Student: The target is an AraC family ligand binding domain-containing protein from Actinomycetes, possibly just one domain of it. What is the site like?

Tutor: It is largely hydrophobic, with a helix beside strands that carry aliphatic side chains and two tryptophans, and some polar residues at the rim. All structures and binding outcomes here are computed predictions, not measurements.

Student: The target sequence is: MFQALKVSDEMRPVLTAMLDALGEPPQVLTTDSPHPLVVHRIMGQITFVAAGTGLASLAGQAVELNPGDLFIMSPNCEHAFRCQRDALELRHWHWPQSLLQTDRIVLVEAFDIEAPR

The starting design, a 71-residue helical minibinder, is: NLNKFANLLALGGGGKAESAMMKDIYEALMDFAEEMEKASKEEYDKKFREKAKELEKKLKKIHKKYKKEKQ

The two are predicted to dock like this:
């Protein structure tokens, strides 16, 4: 499952800087970036939209990505992210981070994300 | 993580209010992650919904505090 939150424009740069300091690399997607469908079996995940726009599939639901969107995902939440135009800047944080290198399964290499109606 | 967080506070971001905001956000996220790591499989979904709502409320409260201190 996932929960969607909205962070204010004033908080957005502060949260971005804090997530950068936590040491997971930023993800910058362009229109040419791959958009695999990924799942974690043990880790939970936060994904924050620091800048740009795009589309996500979260637990099979198509969701628009806008600056300040914060998504909290439980284990087994399938997710894919795609840039809409120019660049989509994401920040991720996983718990526990000790599994960051091993708990990642790519289900589909190029997942077709549809916009919500 | 504590050392990285202490370094973030020492750098001061955009001032005292922003450093305090970063600390409060960090603590809220760590508390959330710790609670979810403790959750049993049977109660995970219910606890996730509850704790995610609590985190949202904490983030709004932190923003309100920061905005108040800025004035």
């Amino acid at each position: 499952m996932f929960q969607a939150l909205k962070v204010s424009d004033e908080m957005r740069p502060v949260l971005t800087a804090m997530l950068d300091a936590l040491g997971e690399p930023p993800q910058v997607l362009t229109t040419d970036s791959p958009h695999p469908l990924v799942v974690h079996r043990i880790m939970g995940q936060i994904t924050f939209v620091a800048a740009g726009t795009g589309l996500a599939s979260l637990a099979g639901q198509a969701v628009e990505l806008n600056p300040g969107d914060l998504f909290i995902m439980s284990p087994n939440c399938e997710h894919a992210f795609r840039c809409q135009r120019d660049a989509l800047e994401l920040r991720h944080w996983h718990w526990p981070q000790s599994l960051l290198q091993t708990d990642r399964i790519v289900l589909v290499e190029a997942f077709d994300i549809e916009a919500p109606r | 993580n504590l050392n990285k967080f202490a370094n973030l506070l020492a750098l001061g971001g955009g001032g005292k209010a922003e450093s305090a905001m970063m600390k409060d956000i960090y603590e809220a996220l760590m508390d959330f992650a710790e609670e979810m790591e403790k959750a049993s499989k049977e109660e995970y979904d219910k606890k996730f919904r509850e704790k995610a709502k609590e985190l949202e409320k904490k983030l709004k409260k932190i923003h309100k505090k920061y905005k108040k201190e800025k004035q």

The first step is L29F. Binder L29, in helix 2, rests against target M18 and W93. Will the target be bound less tightly?

Tutor: No, it is predicted to be bound more tightly, so this becomes the working design. F29 keeps both contacts and adds target L15, L19 and I46. The larger ring probably fills a hydrophobic hollow between helix and strands that leucine leaves partly empty.

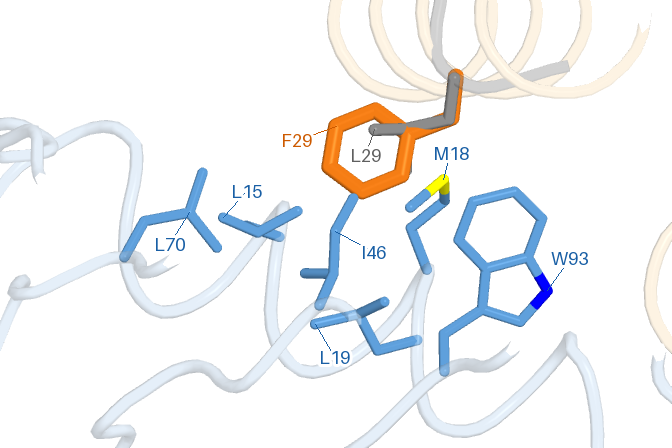
L29F, with the old side chain gray, the new one orange, and target residues including L15, M18, I46 and W93 blue. In every panel, a dashed line is a polar contact in that particular model; the description keeps to bonds found in a majority of the models.

Student: Binder F5, in helix 1, touches target M18 and A21, and binder A52, in helix 3, touches target Q3. Does F5M/A52L lose or gain affinity?

Tutor: It loses a great deal of predicted affinity and is dropped. M5 has the same partners and L52 adds target I72, so the contacts don't explain the loss, and neither change can be singled out.

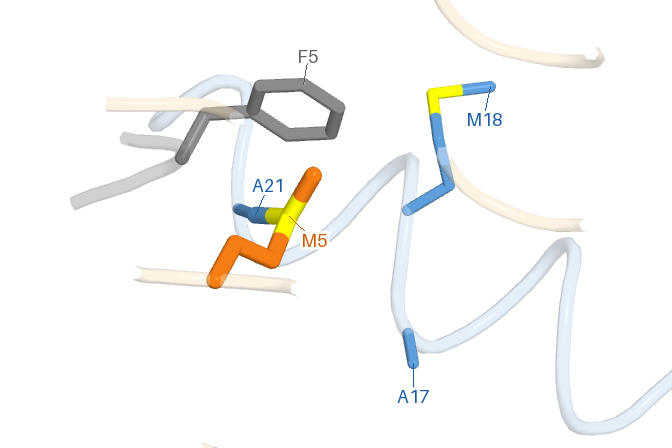
F5M beside target A17, M18 and A21, with the old binder laid onto the new pose.

Student: Binder A33, in helix 2, lies against target W93 and W95. Is A33I something I'd regret ordering?

Tutor: Not really; predicted binding is about the same, and A33 stays. Isoleucine meets the same tryptophans, while binder F29 picks up target L70. The extra bulk seems tolerated without being useful.

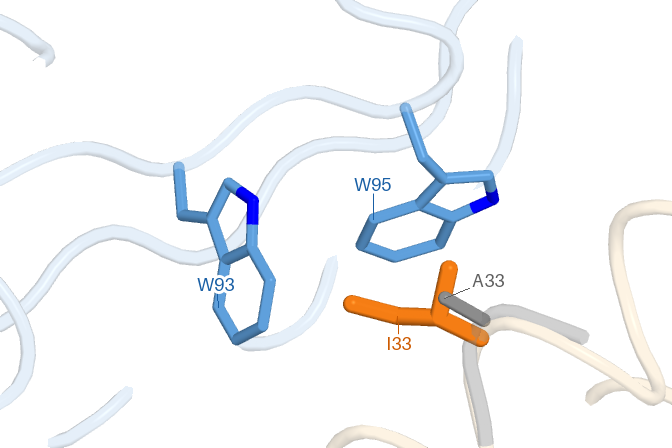
A33I beside target W93 and W95.

Student: Binder F32, in helix 2, contacts target I72 and W95. Binder E56, in helix 3, hydrogen-bonds to target Q3 and touches target L5. Will F32W/E56D weaken binding?

Tutor: Yes, severely in the prediction, so it is discarded. The binder can no longer be placed reliably. Tryptophan may be too large there, or the shorter aspartate may fall short of its partners, but the pair can't tell us which.

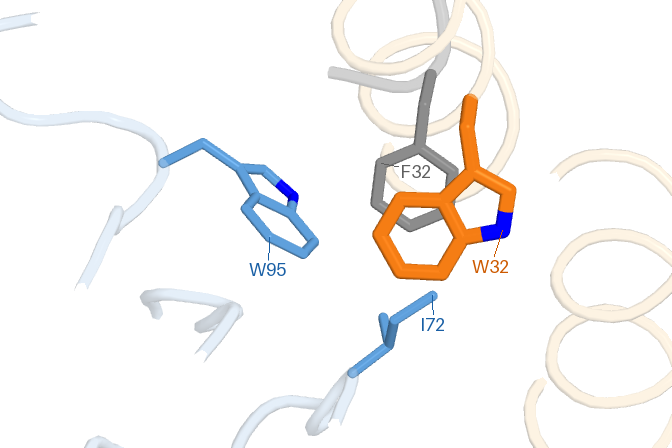
F32W beside target I72 and W95.

Student: In helix 3, binder F48 sits among target M1, F2, I72, M73, S74 and W95, while binder L55 grazes target I46 and I72. Does F48L/L55N gain affinity or lose it?

Tutor: It is predicted to lose heavily, with no trustworthy bound arrangement, and the working design stands. Shrinking a well-surrounded ring could leave a gap, and a polar amide could be costly beside hydrophobic residues. Either or both may matter.

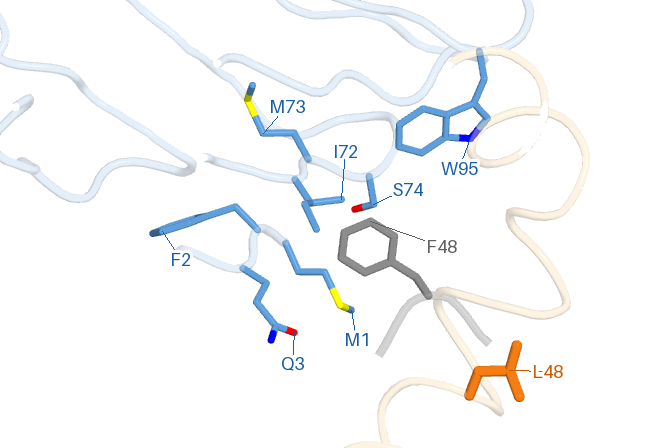
F48L near target M1, I72, M73 and W95, with the variant laid onto the earlier pose.

Student: Binder H63, in helix 3, hydrogen-bonds to target S8 and E10 and leans on target M11. Would I regret H63D?

Tutor: Not really; computed binding hardly moves, though the change isn't kept. D63 retains the bond to target S8 but loses the one to E10, whose negative charge is now near its own. Elsewhere, binder I62 replaces L59 against target M11, and binder A52 reaches target I72, which may compensate.

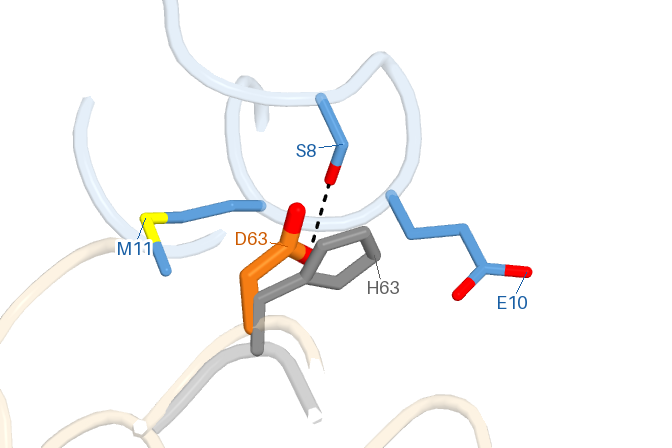
H63D beside target S8, E10 and M11.

Student: Binder M36, in helix 2, touches target W95. Will the target be held less tightly after M36W?

Tutor: Yes, far less tightly by prediction, so M36 stays. The tryptophan adds target G44, S74 and P75, but binder F5 and E18 lose target A21 and V14, respectively. Bulk at one end may lever the binder away from the target helix, so more local contact need not mean a better fit.

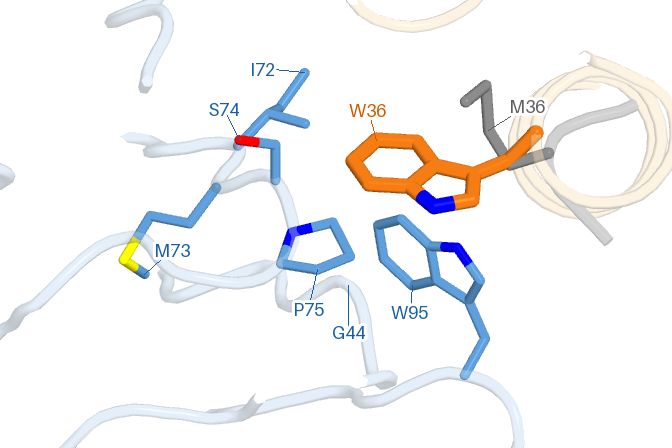
M36W near target G44, S74, P75 and W95.

Student: Next is A33M/Y44T. Binder A33 meets the target's W93 and W95, and binder Y44, in helix 3, touches target P75 and hydrogen-bonds to W95. Is affinity lost or gained?

Tutor: Predicted affinity is lost, and neither change is kept. M33 adds target I46, but T44 makes no lasting contact and binder F29 loses target W93. Removing the tyrosine's packing and hydrogen bond is a plausible cause, although crowding by methionine is also possible.

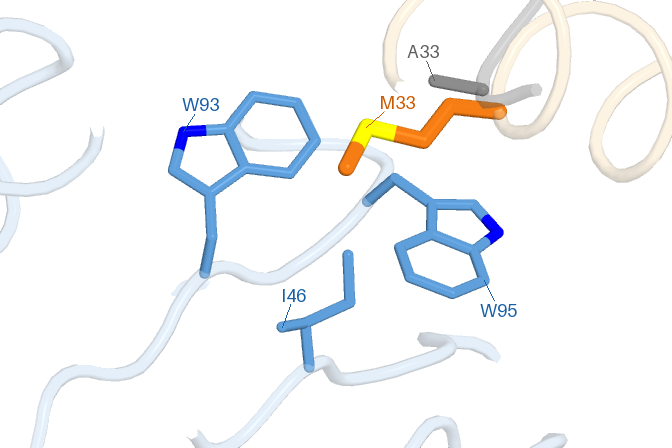
A33M beside target I46, W93 and W95.

Student: Binder I25, in helix 2, contacts target M11 and M18, and binder A52 touches target Q3. Would I be sorry to order I25M/A52V?

Tutor: No, it improves predicted binding, and both changes join L29F in the working design. M25 keeps target M11 and trades M18 for V14 and L15, while V52 adds target L5 and I72. Flexible methionine may follow the target helix better, and valine may fill space over the strands, but this step doesn't separate them.

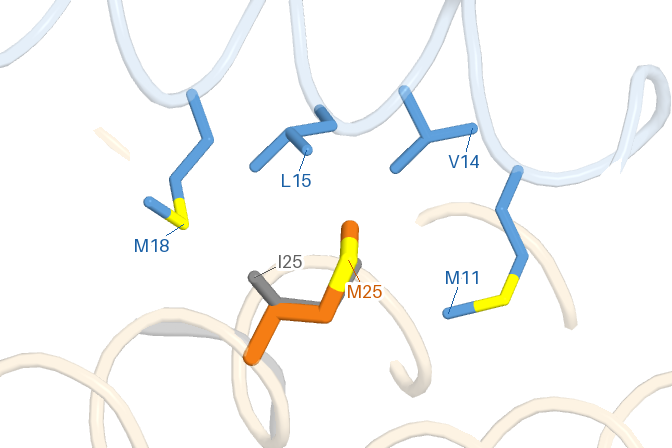
I25M beside target M11, V14, L15 and M18.

Student: Binder L8, in helix 1, lies on target M18 and A21, and binder V52 now touches target Q3, L5 and I72. Will L8Q/V52A loosen binding?

Tutor: No, modelled binding is about equally tight, and the working design keeps L8 and V52. Q8 has no steady partner, and A52 reaches only target Q3. That hints that M25 matters more than V52 in the preceding gain, though L8Q clouds the comparison.

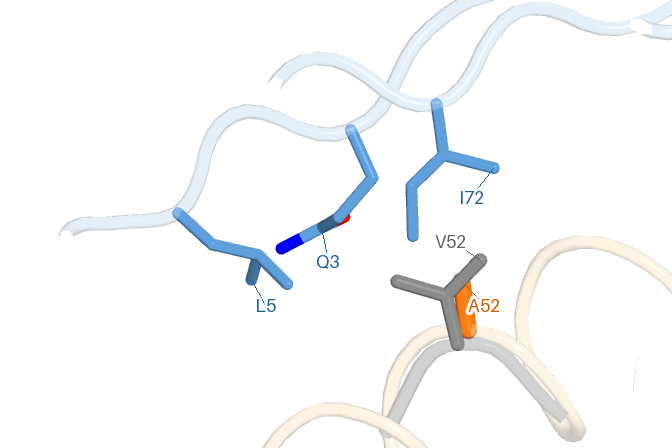
V52A beside target Q3, L5 and I72.

Student: Take A33S/L59K. Binder A33 faces target W93 and W95, and binder L59, in helix 3, touches target M11. Does affinity rise or fall?

Tutor: It falls sharply in the prediction, and the pair is set aside. No dependable complex emerges, so there are no new contacts to read. Both changes put polar groups against hydrophobic surface, and burying lysine's charge could be especially costly, but neither appears alone.

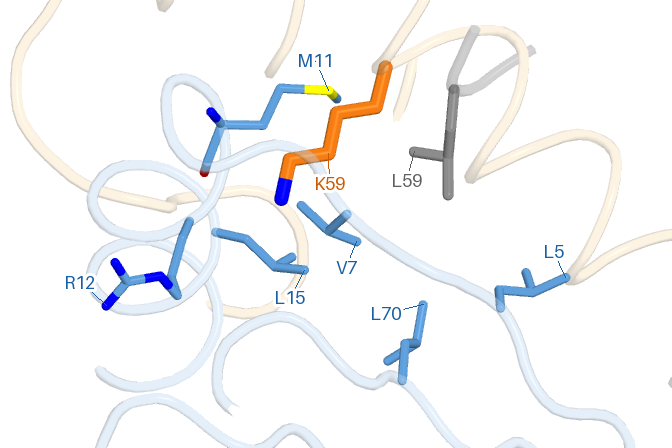
L59K near target L5, M11, L15 and L70, with the variant laid onto the earlier pose.

Student: Binder G12, in helix 1, has no stable target contact, and binder E56 touches target L5. Is G12L/E56F an order I'd regret?

Tutor: No, computed binding improves, and both changes enter the working design. F56 spreads over target Q3, A4, L5 and I72, whereas L12 only brushes target A17. Nearby, binder L59 gains target L5, though binder F29 and Y44 lose target W93 and S74. A ring covering the strand surface seems the likelier source of the gain, but replacing glycine could also steady helix 1.

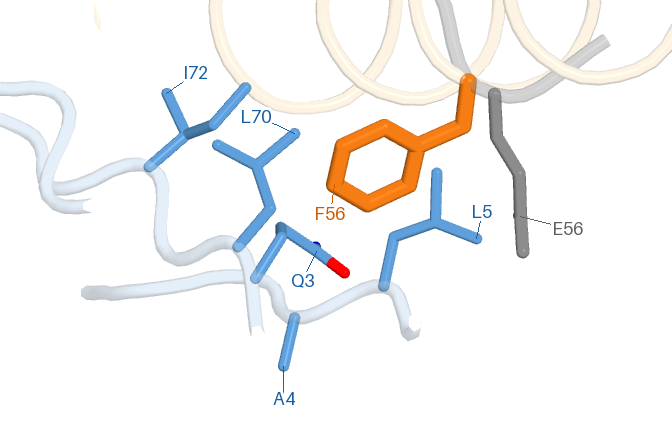
E56F near target Q3, A4, L5 and I72.

Student: Binder F32 and F48 both contact target I72 and W95, and F48 also meets target M1, M73 and S74. Will the target be bound less tightly after F32H/F48Y?

Tutor: Yes, predicted binding is much weaker, and both phenylalanines stay. The binder has no convincing position on the target. Both replacements are aromatic but more polar, which suggests that this patch wants a plain nonpolar ring in at least one of these places.

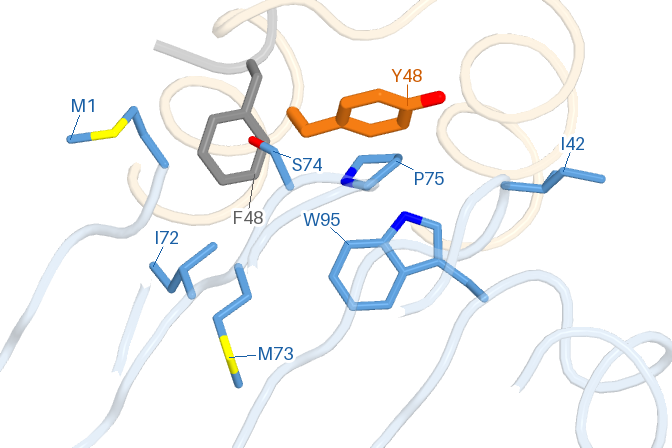
F48Y near target M1, I72, M73, S74 and W95.

Student: Binder M36 rests on target W95, and binder R49, in helix 3, on target M1. Does M36N/R49K lose or gain affinity?

Tutor: It suffers a large predicted loss and is dropped, with its placement too uncertain to interpret. Lysine preserves arginine's charge, so I suspect the short, polar asparagine beside target W95, although the pair doesn't prove it.

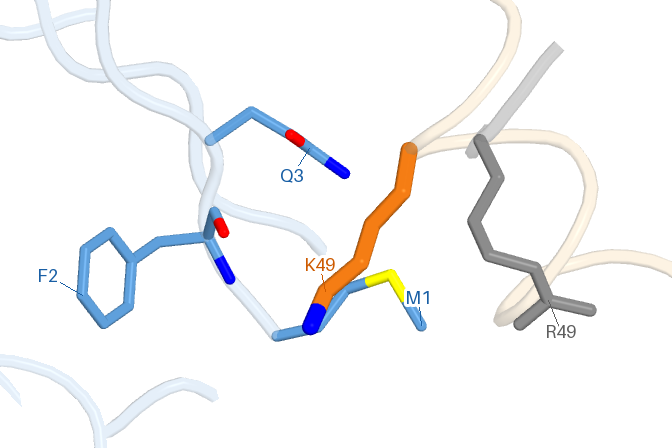
R49K beside target M1, F2 and Q3, with the variant laid onto the earlier pose.

Student: Binder A20, in helix 2, makes no steady contact with the target. Would I regret ordering A20K?

Tutor: Probably; predicted binding gets far worse, so A20 stays. K20 has no regular partner either, and binder F29 even regains target W93. The contacts don't account for this result. An effect on the binder's own fold is possible, but only a guess.

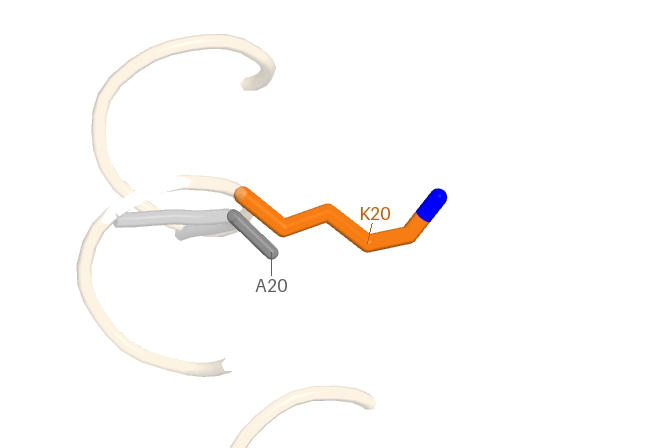
A20K, with no target residue close enough to be drawn.

Student: Binder F5 lies against target M18 and A21. Will F5V weaken the hold?

Tutor: No, it is expected to be about equally tight, and the working design is unchanged. V5 touches only target A21, so the ring's contact with target M18 appears dispensable.

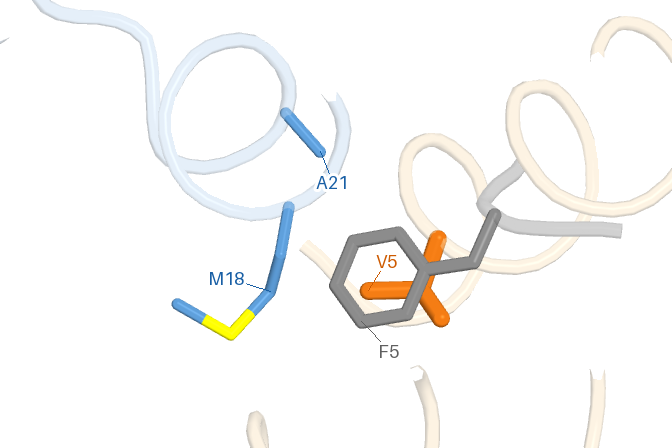
F5V beside target M18 and A21.

Student: F5V/A6K replaces that same ring along with binder A6, which has no consistent target contact. Is that a gain or a loss?

Tutor: Neither, as predicted, and it isn't carried forward. Neither V5 nor K6 stays in touch with the target, which suggests that this part of helix 1 contributes little.

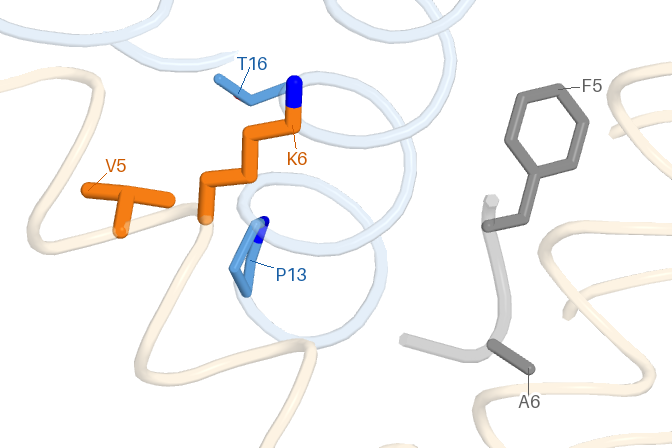
F5V/A6K with target P13 and T16, the old binder laid onto the new pose.

Student: F5V/L9I instead includes binder L9, which just skims target V14 and A17. Would I regret that one?

Tutor: Not really; modelled binding is essentially unchanged, and the working design stands. V5 and I9 both lack lasting contacts, again suggesting that these positions are peripheral.

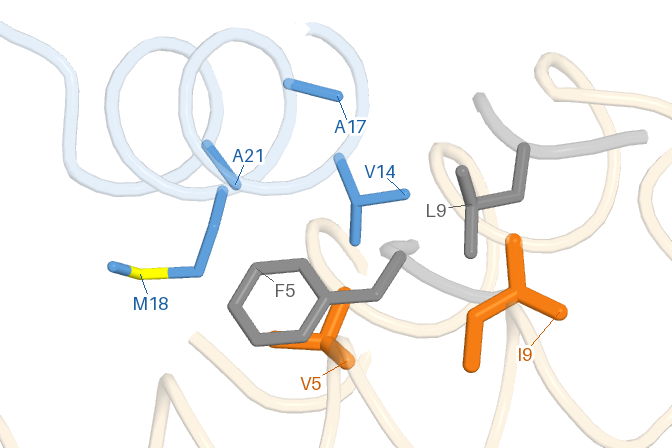
F5V/L9I beside target V14, A17, M18 and A21.

Student: Binder K4, in helix 1, touches target A21, while binder H63 hydrogen-bonds to target S8 and E10 and contacts M11. Will the target be bound less tightly after K4A/H63D?

Tutor: Yes, less tightly in the prediction, so neither is kept. The new alanine loses hold of the target, D63 again sits near the like-charged target E10, and binder Y66 loses its contact with E10. Since H63D alone is about neutral in an earlier design, repulsion is unlikely to be the whole explanation. K4A, the combination or the altered surroundings may matter.

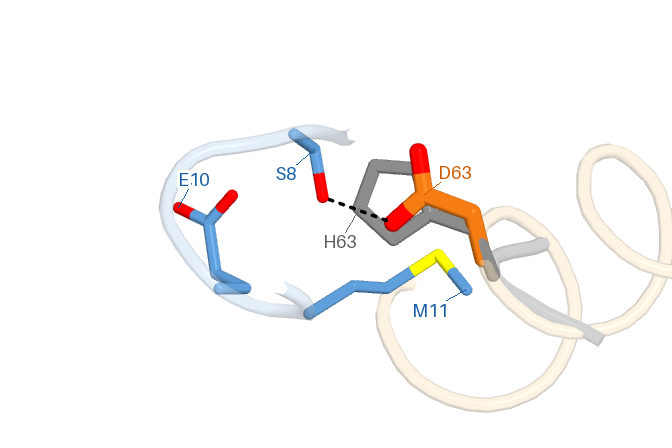
H63D beside target S8, E10 and M11.

Student: Which design comes out best overall?

Tutor: The one carrying G12L/I25M/L29F/A52V/E56F, which has a confidently modelled interface and is predicted to bind far better than the start. Its sequence is: NLNKFANLLALLGGGKAESAMMKDMYEAFMDFAEEMEKASKEEYDKKFREKVKELFKKLKKIHKKYKKEKQ

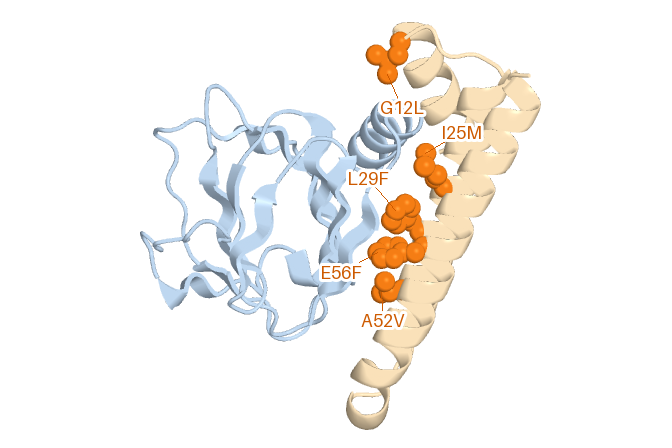
The final complex, with the target pale blue, the binder pale orange, and side chains that differ from the start as orange spheres.

Student: So what does this target want from a binder?

Tutor: The predictions favor well-fitted hydrophobic side chains along helices 2 and 3. The clearest case is binder F29, between target L15, M18 and I46. They also favor flexible M25 against the target helix and aromatic F56 over the strands, though each arrives with a second change. Valine or alanine appears to serve at binder position 52.

Around target I72 and W95, they favor keeping binder F32, M36 and F48, with Y44 supplying a hydrogen bond and alanine sufficing at 33. At the other end, they favor retaining binder L59 against target M11 and, less firmly, binder H63 beside target S8 and E10. Binder positions 5, 6, 8 and 9 accept some substitutions without benefit.

The predictions argue against adding polar or charged groups to the central hydrophobic face, against tryptophan at binder position 36, and against lysine at position 20, even though that residue lies away from the interface.